# A helical minibinder for a clostridial transposon-transfer assisting protein

Target, a transposon-transfer assisting protein from Clostridia, or possibly one domain of it: MDKKFTVEESNLICIFAGESRTEVIKDISRALKHLEEDALIELSGKVLEKLNGMSDEEFARIDLTAAE

Starting binder, 84 residues: SLSRIIQRLMVIALGLFRAFREAKEAGEEERVEEIVAAYDETKEELEALGDVVEEEGDDVLEEQFDFAQRFFDVNRRRYERELQ

In silico complex, binder last:
Amino acid sequence: MDKKFTVEESNLICIFAGESRTEVIKDISRALKHLEEDALIELSGKVLEKLNGMSDEEFARIDLTAAE
Amino acid sequence: SLSRIIQRLMVIALGLFRAFREAKEAGEEERVEEIVAAYDETKEELEALGDVVEEEGDDVLEEQFDFAQRFFDVNRRRYERELQ
């Protein structure tokens, strides 16, 4: 079990495959400004919180395809 | 609004994925098939908005639509991975 991201969170991050941690934060933050559905706001917020709480090196090591 | 409709389709996709994982864990194969079909139908509903989104010419809306398409594609690949 990957304790850093749930499967739903990993799926969201996979949209930005190939981007650095910083770029993913920027892209999700931009999208969040226009979100109105609570489920999407909550998911995006949890992902941003986790991304901000880790280093670039930690992010680079995460296997986003791992089963949860 | 078109933005809200796109977002509601993504919320539906989230719910279907959660239902998919619950049904798969419970061994409910017929329900799994029904959920995958419902997901593909919902994805088709999103894709049908493409012409209307393009006609609007709103850069933000186009970005949201592209994001939603990728969201559906990534989640669909997860379905396939978990069914193998």
């Amino acid at each position: 079990m990957d304790k850093k991201f749930t499967v739903e969170e990993s799926n969201l991050i996979c949209i930005f495959a190939g981007e650095s941690r910083t770029e993913v934060i920027k892209d999700i933050s931009r999208a969040l400004k226009h979100l109105e559905e609570d489920a999407l706001i909550e998911l995006s917020g949890k992902v941003l919180e986790k991304l901000n709480g880790m280093s670039d090196e930690e992010f680079a090591r995460i296997d986003l395809t791992a089963a949860e | 609004s078109l933005s809200r409709i796109i977002q509601r389709l993504m919320v539906i996709a989230l719910g279907l994925f959660r239902a998919f994982r619950e049904a798969k864990e419970a061994g409910e194969e017929e329900r799994v098939e029904e959920i995958v079909a419902a997901y593909d139908e919902t994805k088709e509903e999103l894709e049908a908005l493409g012409d209307v989104v393009e006609e609007e010419g709103d850069d933000v809306l186009e970005e949201q639509f592209d994001f939603a398409q990728r969201f559906f594609d990534v989640n669909r690949r997860r379905y396939e991975r978990e069914l193998q």

The binder's helices 1 and 3 lie against a helical surface that includes the target's Val7, Glu8, Asn11, Ile15, His34 and Leu40, and against its Leu35–Glu37 loop. All structures and binding outcomes here are computed, with nothing measured experimentally. Each trial changes the incumbent, the best binder so far, and is compared with it.

## Along helix 1

Q: Trial 1 makes V11Y and F17Y. Binder Val11 packs against target Glu37, Ala39 and Leu40, and binder Phe17 against target Val7. Does the pair qualify as an improvement?

A: It doesn't; predicted binding drops sharply, and no reliable complex emerges. Tyrosine may be too large for Val11's space, though either change could be responsible.

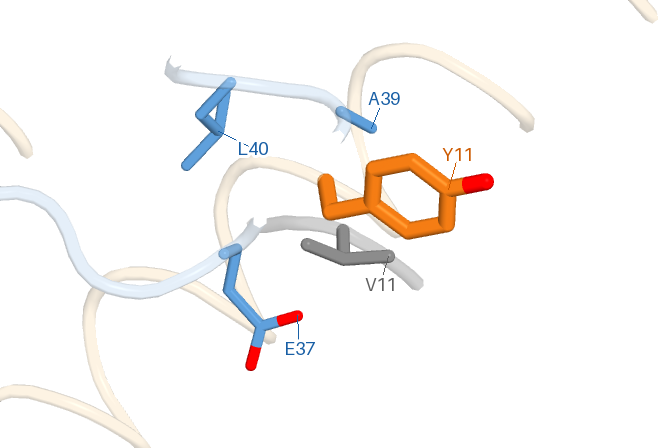
V11Y beside target Glu37, Ala39 and Leu40, with the old side chain gray, the new one orange and target residues blue. Each close-up shows one of several predicted models, with close polar atoms joined by dashes; some don't hold up in repeat predictions, and the text doesn't count them.

Q: Trial 2 makes Q7M and R18H. Binder Gln7 hydrogen-bonds to the backbone of target His34, Glu36 and Glu37, while binder Arg18 forms a salt bridge with target Glu8. Is complex formation favoured or disfavoured?

A: Strongly disfavoured in the model, which finds no convincing placement. Methionine cannot replace the amide's hydrogen bonds, and histidine is shorter than arginine and mostly neutral. Both could matter.

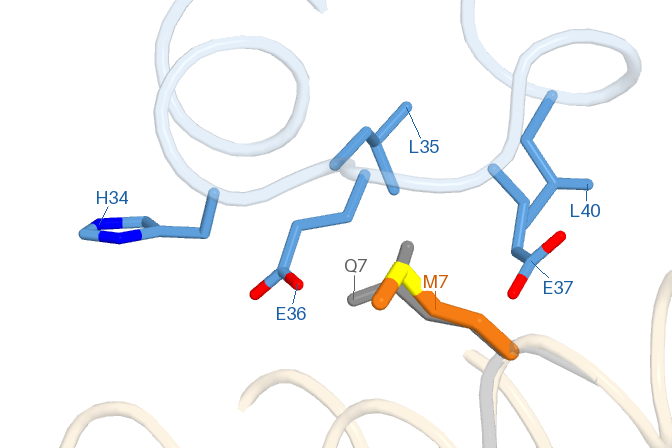
Q7M overlaid on the incumbent's pose, with target His34, Leu35, Glu36, Glu37 and Leu40.

## Around target Val7 and His34

Q: Trial 3 makes R21W and V60I. Binder Arg21 rests on target Val7 and hydrogen-bonds to the backbone of target Glu68; binder Val60 touches target His34. Will this variant bind worse?

A: Yes, it is predicted to. The packing partners remain, but the Glu68 bond disappears, as does binder Arg78's bond to the backbone of target Leu64. The extra bulk seems not to compensate.

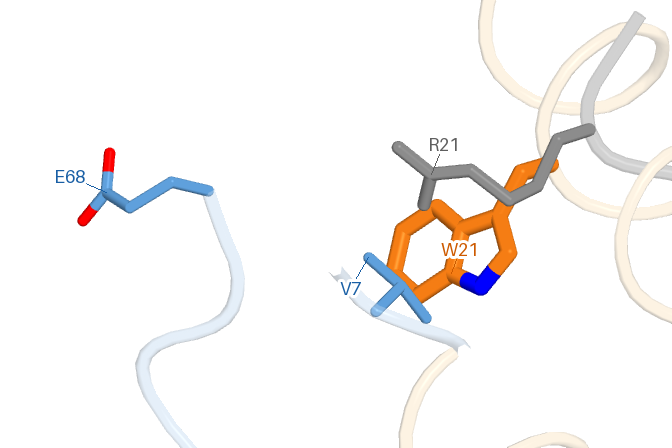
R21W with target Val7 and Glu68.

Q: Trial 4 makes Q64I, where binder Gln64 only grazes target His34. Should it go forward?

A: Yes; it boosts predicted binding and becomes the incumbent. Ile64 settles against His34, and binder Phe67 gains contact with target Ala31. A branched, nonpolar side chain probably covers the histidine ring better.

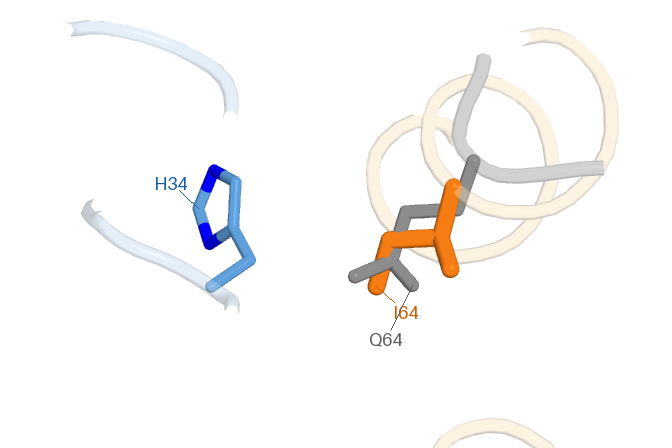
Q64I with target His34.

Q: Trial 5 makes Q7R. Besides its backbone bonds, binder Gln7 packs against target Leu35, Glu36 and Leu40. Does this count as a gain?

A: No; predicted binding falls steeply, with no dependable pose. Despite the nearby glutamates, arginine probably lacks the length and bonding geometry that fit glutamine to this loop.

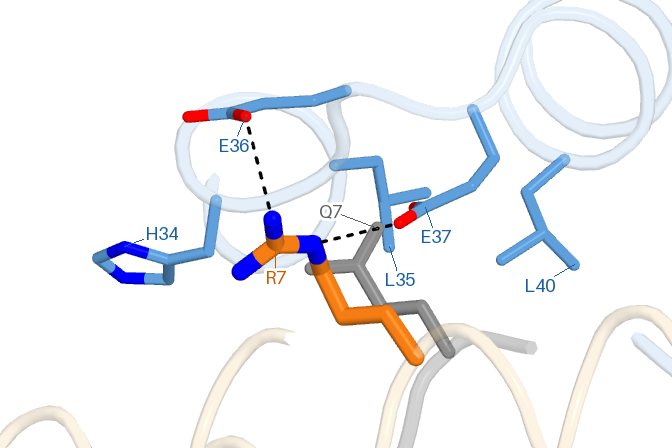
Q7R with target His34, Leu35, Glu36, Glu37 and Leu40.

## Behind the interface

Q: Trial 6 makes Y39F in helix 2 and Y79M in helix 3. Neither tyrosine touches the target consistently. Does the pair favour the complex?

A: Strongly, by prediction, and both changes enter the incumbent. The new residues also lack lasting target contacts, so the interface doesn't explain the gain. Better packing within the binder is one possibility.

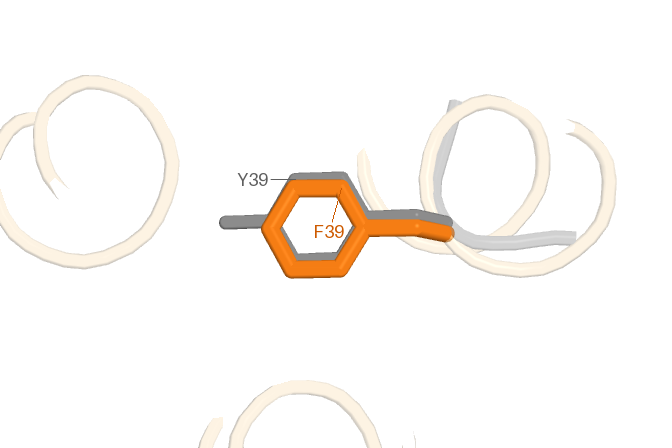
Y39F, with no target residue close enough to draw.

## The target's loop and the polar rim

Q: Trial 7 makes R8Y and V60Y. Binder Arg8 pairs with target Glu37, and binder Val60 lies against target His34. Is binding going to suffer?

A: Yes, badly, in the model. Tyr60 adds a hydrogen bond to the His34 backbone, but Tyr8 hardly reaches Glu37. Binder Arg4 and Glu63 also stop packing on target Glu37 and Arg30, respectively. The large rings may disturb their neighbours.

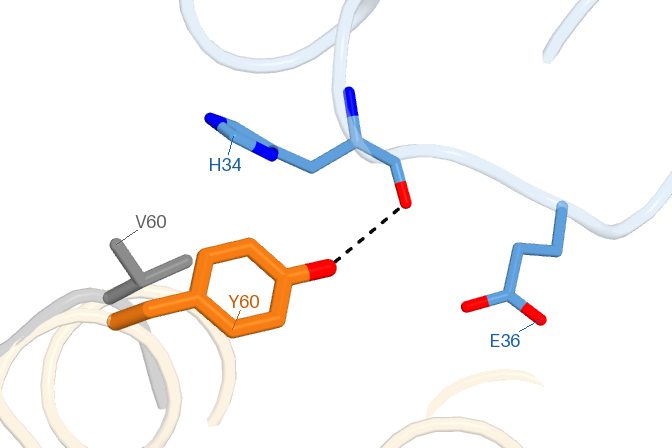
V60Y with target His34 and Glu36.

Q: Trial 8 makes Q7M, V74E, R78Q and E82Q. Binder Gln7 bonds to the target loop, and binder Val74 touches target Asn11, Cys14 and Ile15. Binder Arg78 bonds to target Asn11 and the Leu64–Ala66 backbone; binder Glu82 has no regular partner. Should these advance?

A: No; they severely undermine predicted binding, leaving no credible pose. Removing Gln7's amide and placing a charge against Ile15 are plausible causes, though neither is isolated.

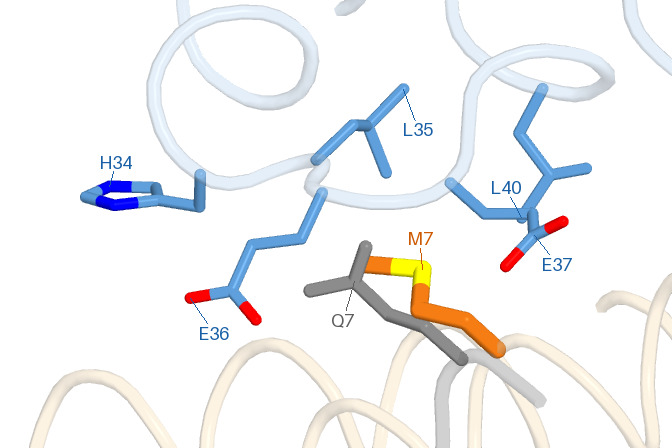
Q7M with target His34, Leu35, Glu36, Glu37 and Leu40.

Q: Trial 9 makes R21Q and E22R. Binder Arg21 now touches just target Val7, and binder Glu22 has no stable target contact. Is this an improvement?

A: It isn't; computed binding goes down. Gln21 keeps Val7 and Arg22 finds no partner. Binder Phe17 and Arg18 stop packing on target Glu8, and binder Glu63 on target Arg30, suggesting a shift in how the helices sit.

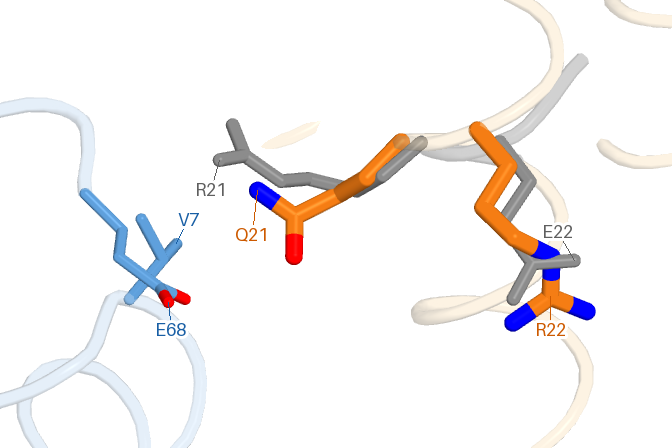
R21Q and E22R with target Val7 and Glu68.

Q: Trial 10 makes R8N, at the binder arginine that pairs with target Glu37. Is the complex favoured or disfavoured?

A: Neither; predicted binding is about the same, and the incumbent stays. Asn8 scarcely meets Glu37, and binder Arg4 loses its packing there. The Arg8 bridge seems dispensable, so its loss alone probably doesn't explain trial 7.

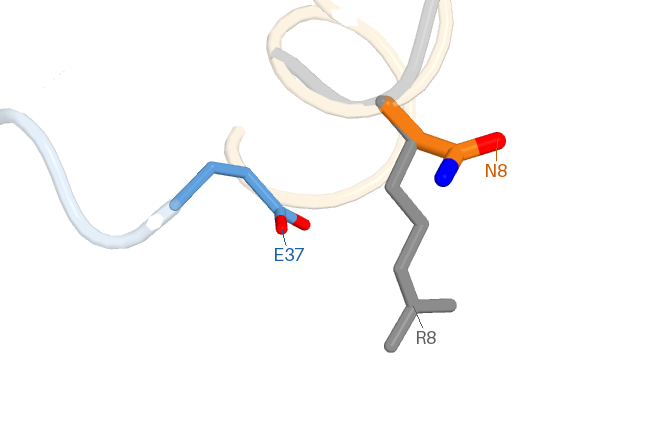
R8N with target Glu37.

## The target's helical face

Q: Trial 11 makes R21E, V74Y, N75R and E82K. Binder Arg21 touches target Val7, binder Val74 sits on target Asn11, Cys14 and Ile15, and binder Asn75 hydrogen-bonds to that Asn11. Binder Glu82 has no steady partner. Will binding be worse?

A: Yes, much worse by prediction. Arg75 forms a salt bridge with target Glu8, and Lys82 bonds to the backbone of target Glu68. However, position 75's hydrogen bond to Asn11 goes, and binder Phe17 and Arg18 lose Glu8. Arg75 may simply displace an existing partner.

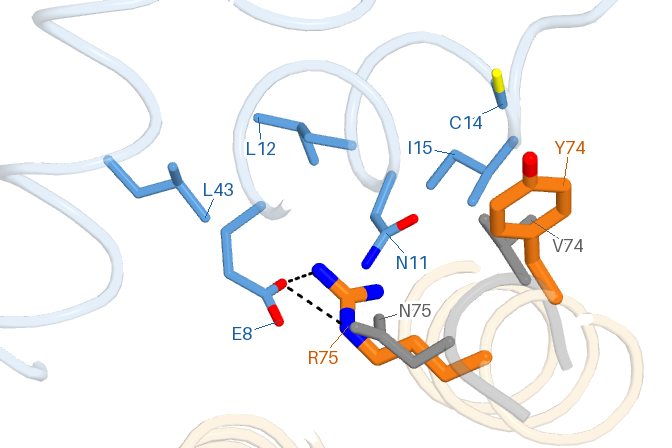
V74Y and N75R with target Glu8, Asn11, Leu12, Cys14, Ile15 and Leu43.

Q: Trial 12 makes R4I and F67W. Binder Arg4 forms salt bridges with target Glu36 and Glu37; binder Phe67 nestles among target Leu12, Ile15, Phe16 and Ala31. Should they be adopted?

A: No; they weaken modelled binding. Trp67 additionally reaches target Leu35, but binder Ile64 leaves target His34, and Ile4 merely packs on Glu36. Lost charge pairing or crowding could be responsible.

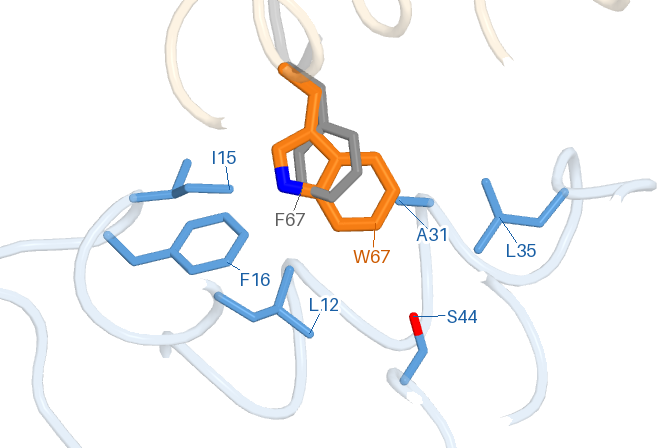
F67W with target Leu12, Ile15, Phe16, Ala31, Leu35 and Ser44.

Q: Trial 13 makes R21Y alone, where binder Arg21 leans on target Val7. Does it qualify as a gain?

A: It doesn't; predicted binding declines. Tyr21 still touches Val7, so the contacts offer no explanation. Arginine's charge or flexibility may help, which would fit the tryptophan, glutamine and glutamate variants too.

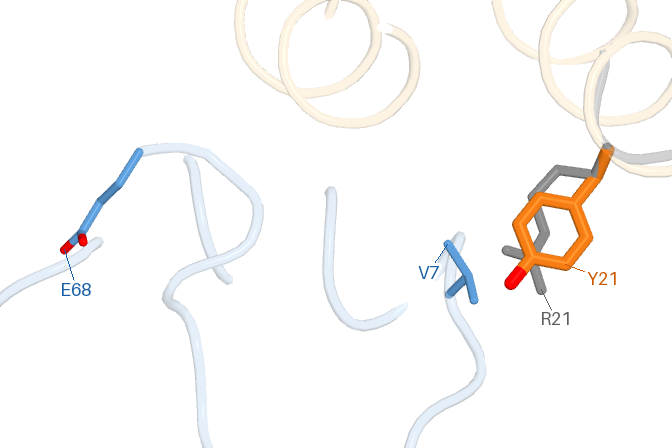
R21Y with target Val7 and Glu68.

## The target's loop and tail

Q: Trial 14 makes Q7M, R8H, V11I and R78P. Binder Gln7, Arg8 and Val11 meet the target around Glu37, while binder Arg78 bonds to target Asn11 and the tail's backbone. Is complex formation favoured?

A: It is heavily disfavoured in the model, with no trustworthy arrangement. Gln7's amide is again missing, and proline may disrupt helix 3, but the effects cannot be separated.

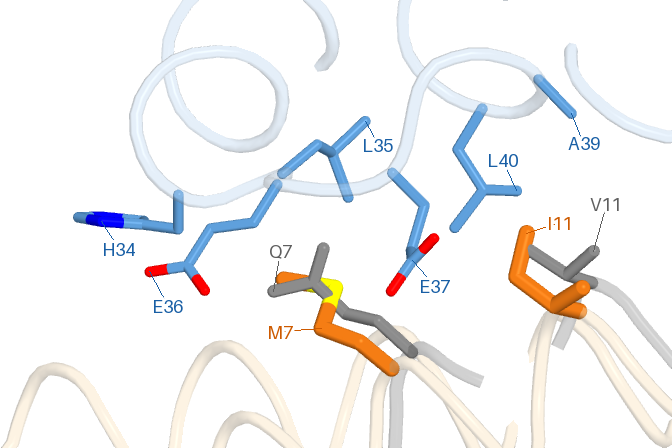
Q7M and V11I with target His34, Leu35, Glu36, Glu37, Ala39 and Leu40.

Q: Trial 15 makes Q7N, R70Y, R78V and R81Q. Binder Gln7 holds the target loop, and binder Arg70 touches target Ile15. Binder Arg78 bonds to target Asn11 and the tail, where binder Arg81 brushes target Thr65. Will this bind worse?

A: Yes, far worse, as computed. Asn7 keeps backbone bonds to target His34 and Glu36 but misses Glu37 and Leu40, and binder Arg4 loses its Glu37 bridge. Tyr70 retains Ile15, while Val78 and Gln81 make little or no contact. Shorter side chains probably loosen both ends.

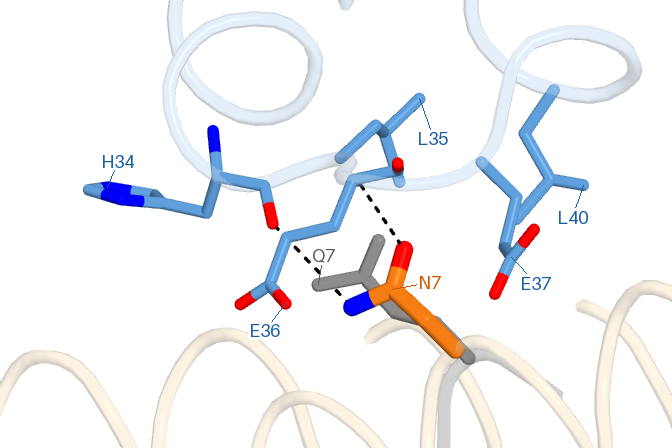
Q7N with target His34, Leu35, Glu36, Glu37 and Leu40.

Q: Trial 16 makes I5T, I12E, E62A and R78Q. Binder Ile5, Ile12 and Glu62 have no persistent target contacts; binder Arg78 bonds to target Asn11 and the Leu64–Ala66 backbone. Should these go forward?

A: Yes; predicted binding improves, giving a new incumbent. Gln78 packs on target Val7 and Asn11 without arginine's hydrogen bonds, and the others remain out of contact. Those bonds appear expendable, but the contacts don't explain the gain, and no single change earns the credit.

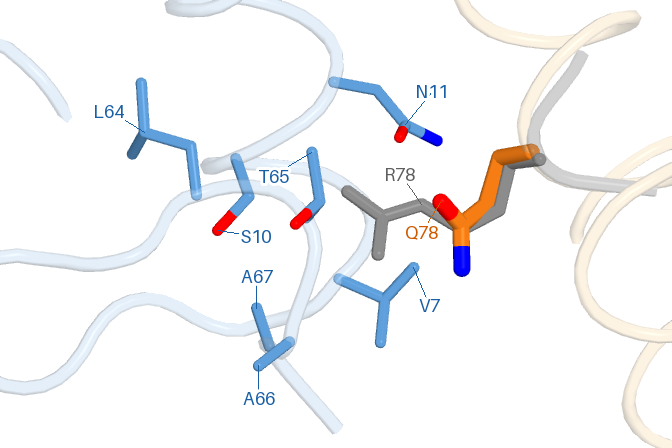
R78Q with target Val7, Ser10, Asn11, Leu64, Thr65, Ala66 and Ala67.

## The whole interface

The best design carries I5T, I12E, Y39F, E62A, Q64I, R78Q and Y79M. It has a confidently modelled interface and is predicted to bind far better than the start.

Final binder: SLSRTIQRLMVEALGLFRAFREAKEAGEEERVEEIVAAFDETKEELEALGDVVEEEGDDVLAEIFDFAQRFFDVNRRQMERELQ

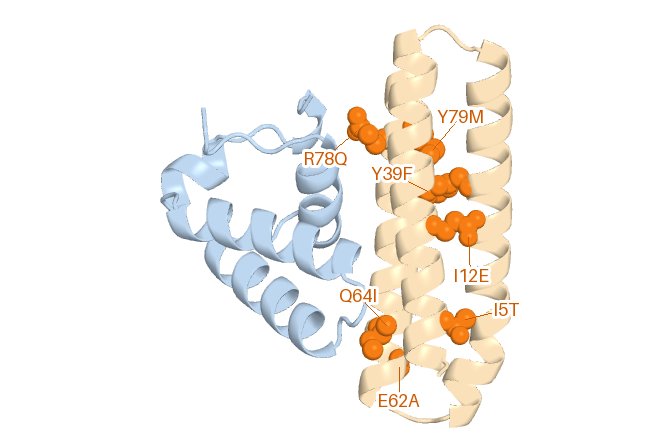
The final complex, target pale blue and binder pale orange, with changed side chains as orange spheres.

The predictions favour glutamine at binder position 7, bonding to the target loop's backbone; every variant replacing it fares far worse. They also favour isoleucine at 64 against target His34, and arginine at 21 beside target Val7.

On less direct evidence, they favour keeping the binder's nonpolar Val11, Phe67 and Val74 against the target's Leu40 and Ile15 patches. The same goes for binder Arg4 at target Glu36 and Glu37, binder Arg18 at target Glu8, and binder Asn75 at target Asn11. Positions 8 and 78 can take neutral amides, and changes away from the interface can help.

The predictions discourage larger aromatic rings at existing contacts, and new polar bonds that come at the expense of established ones.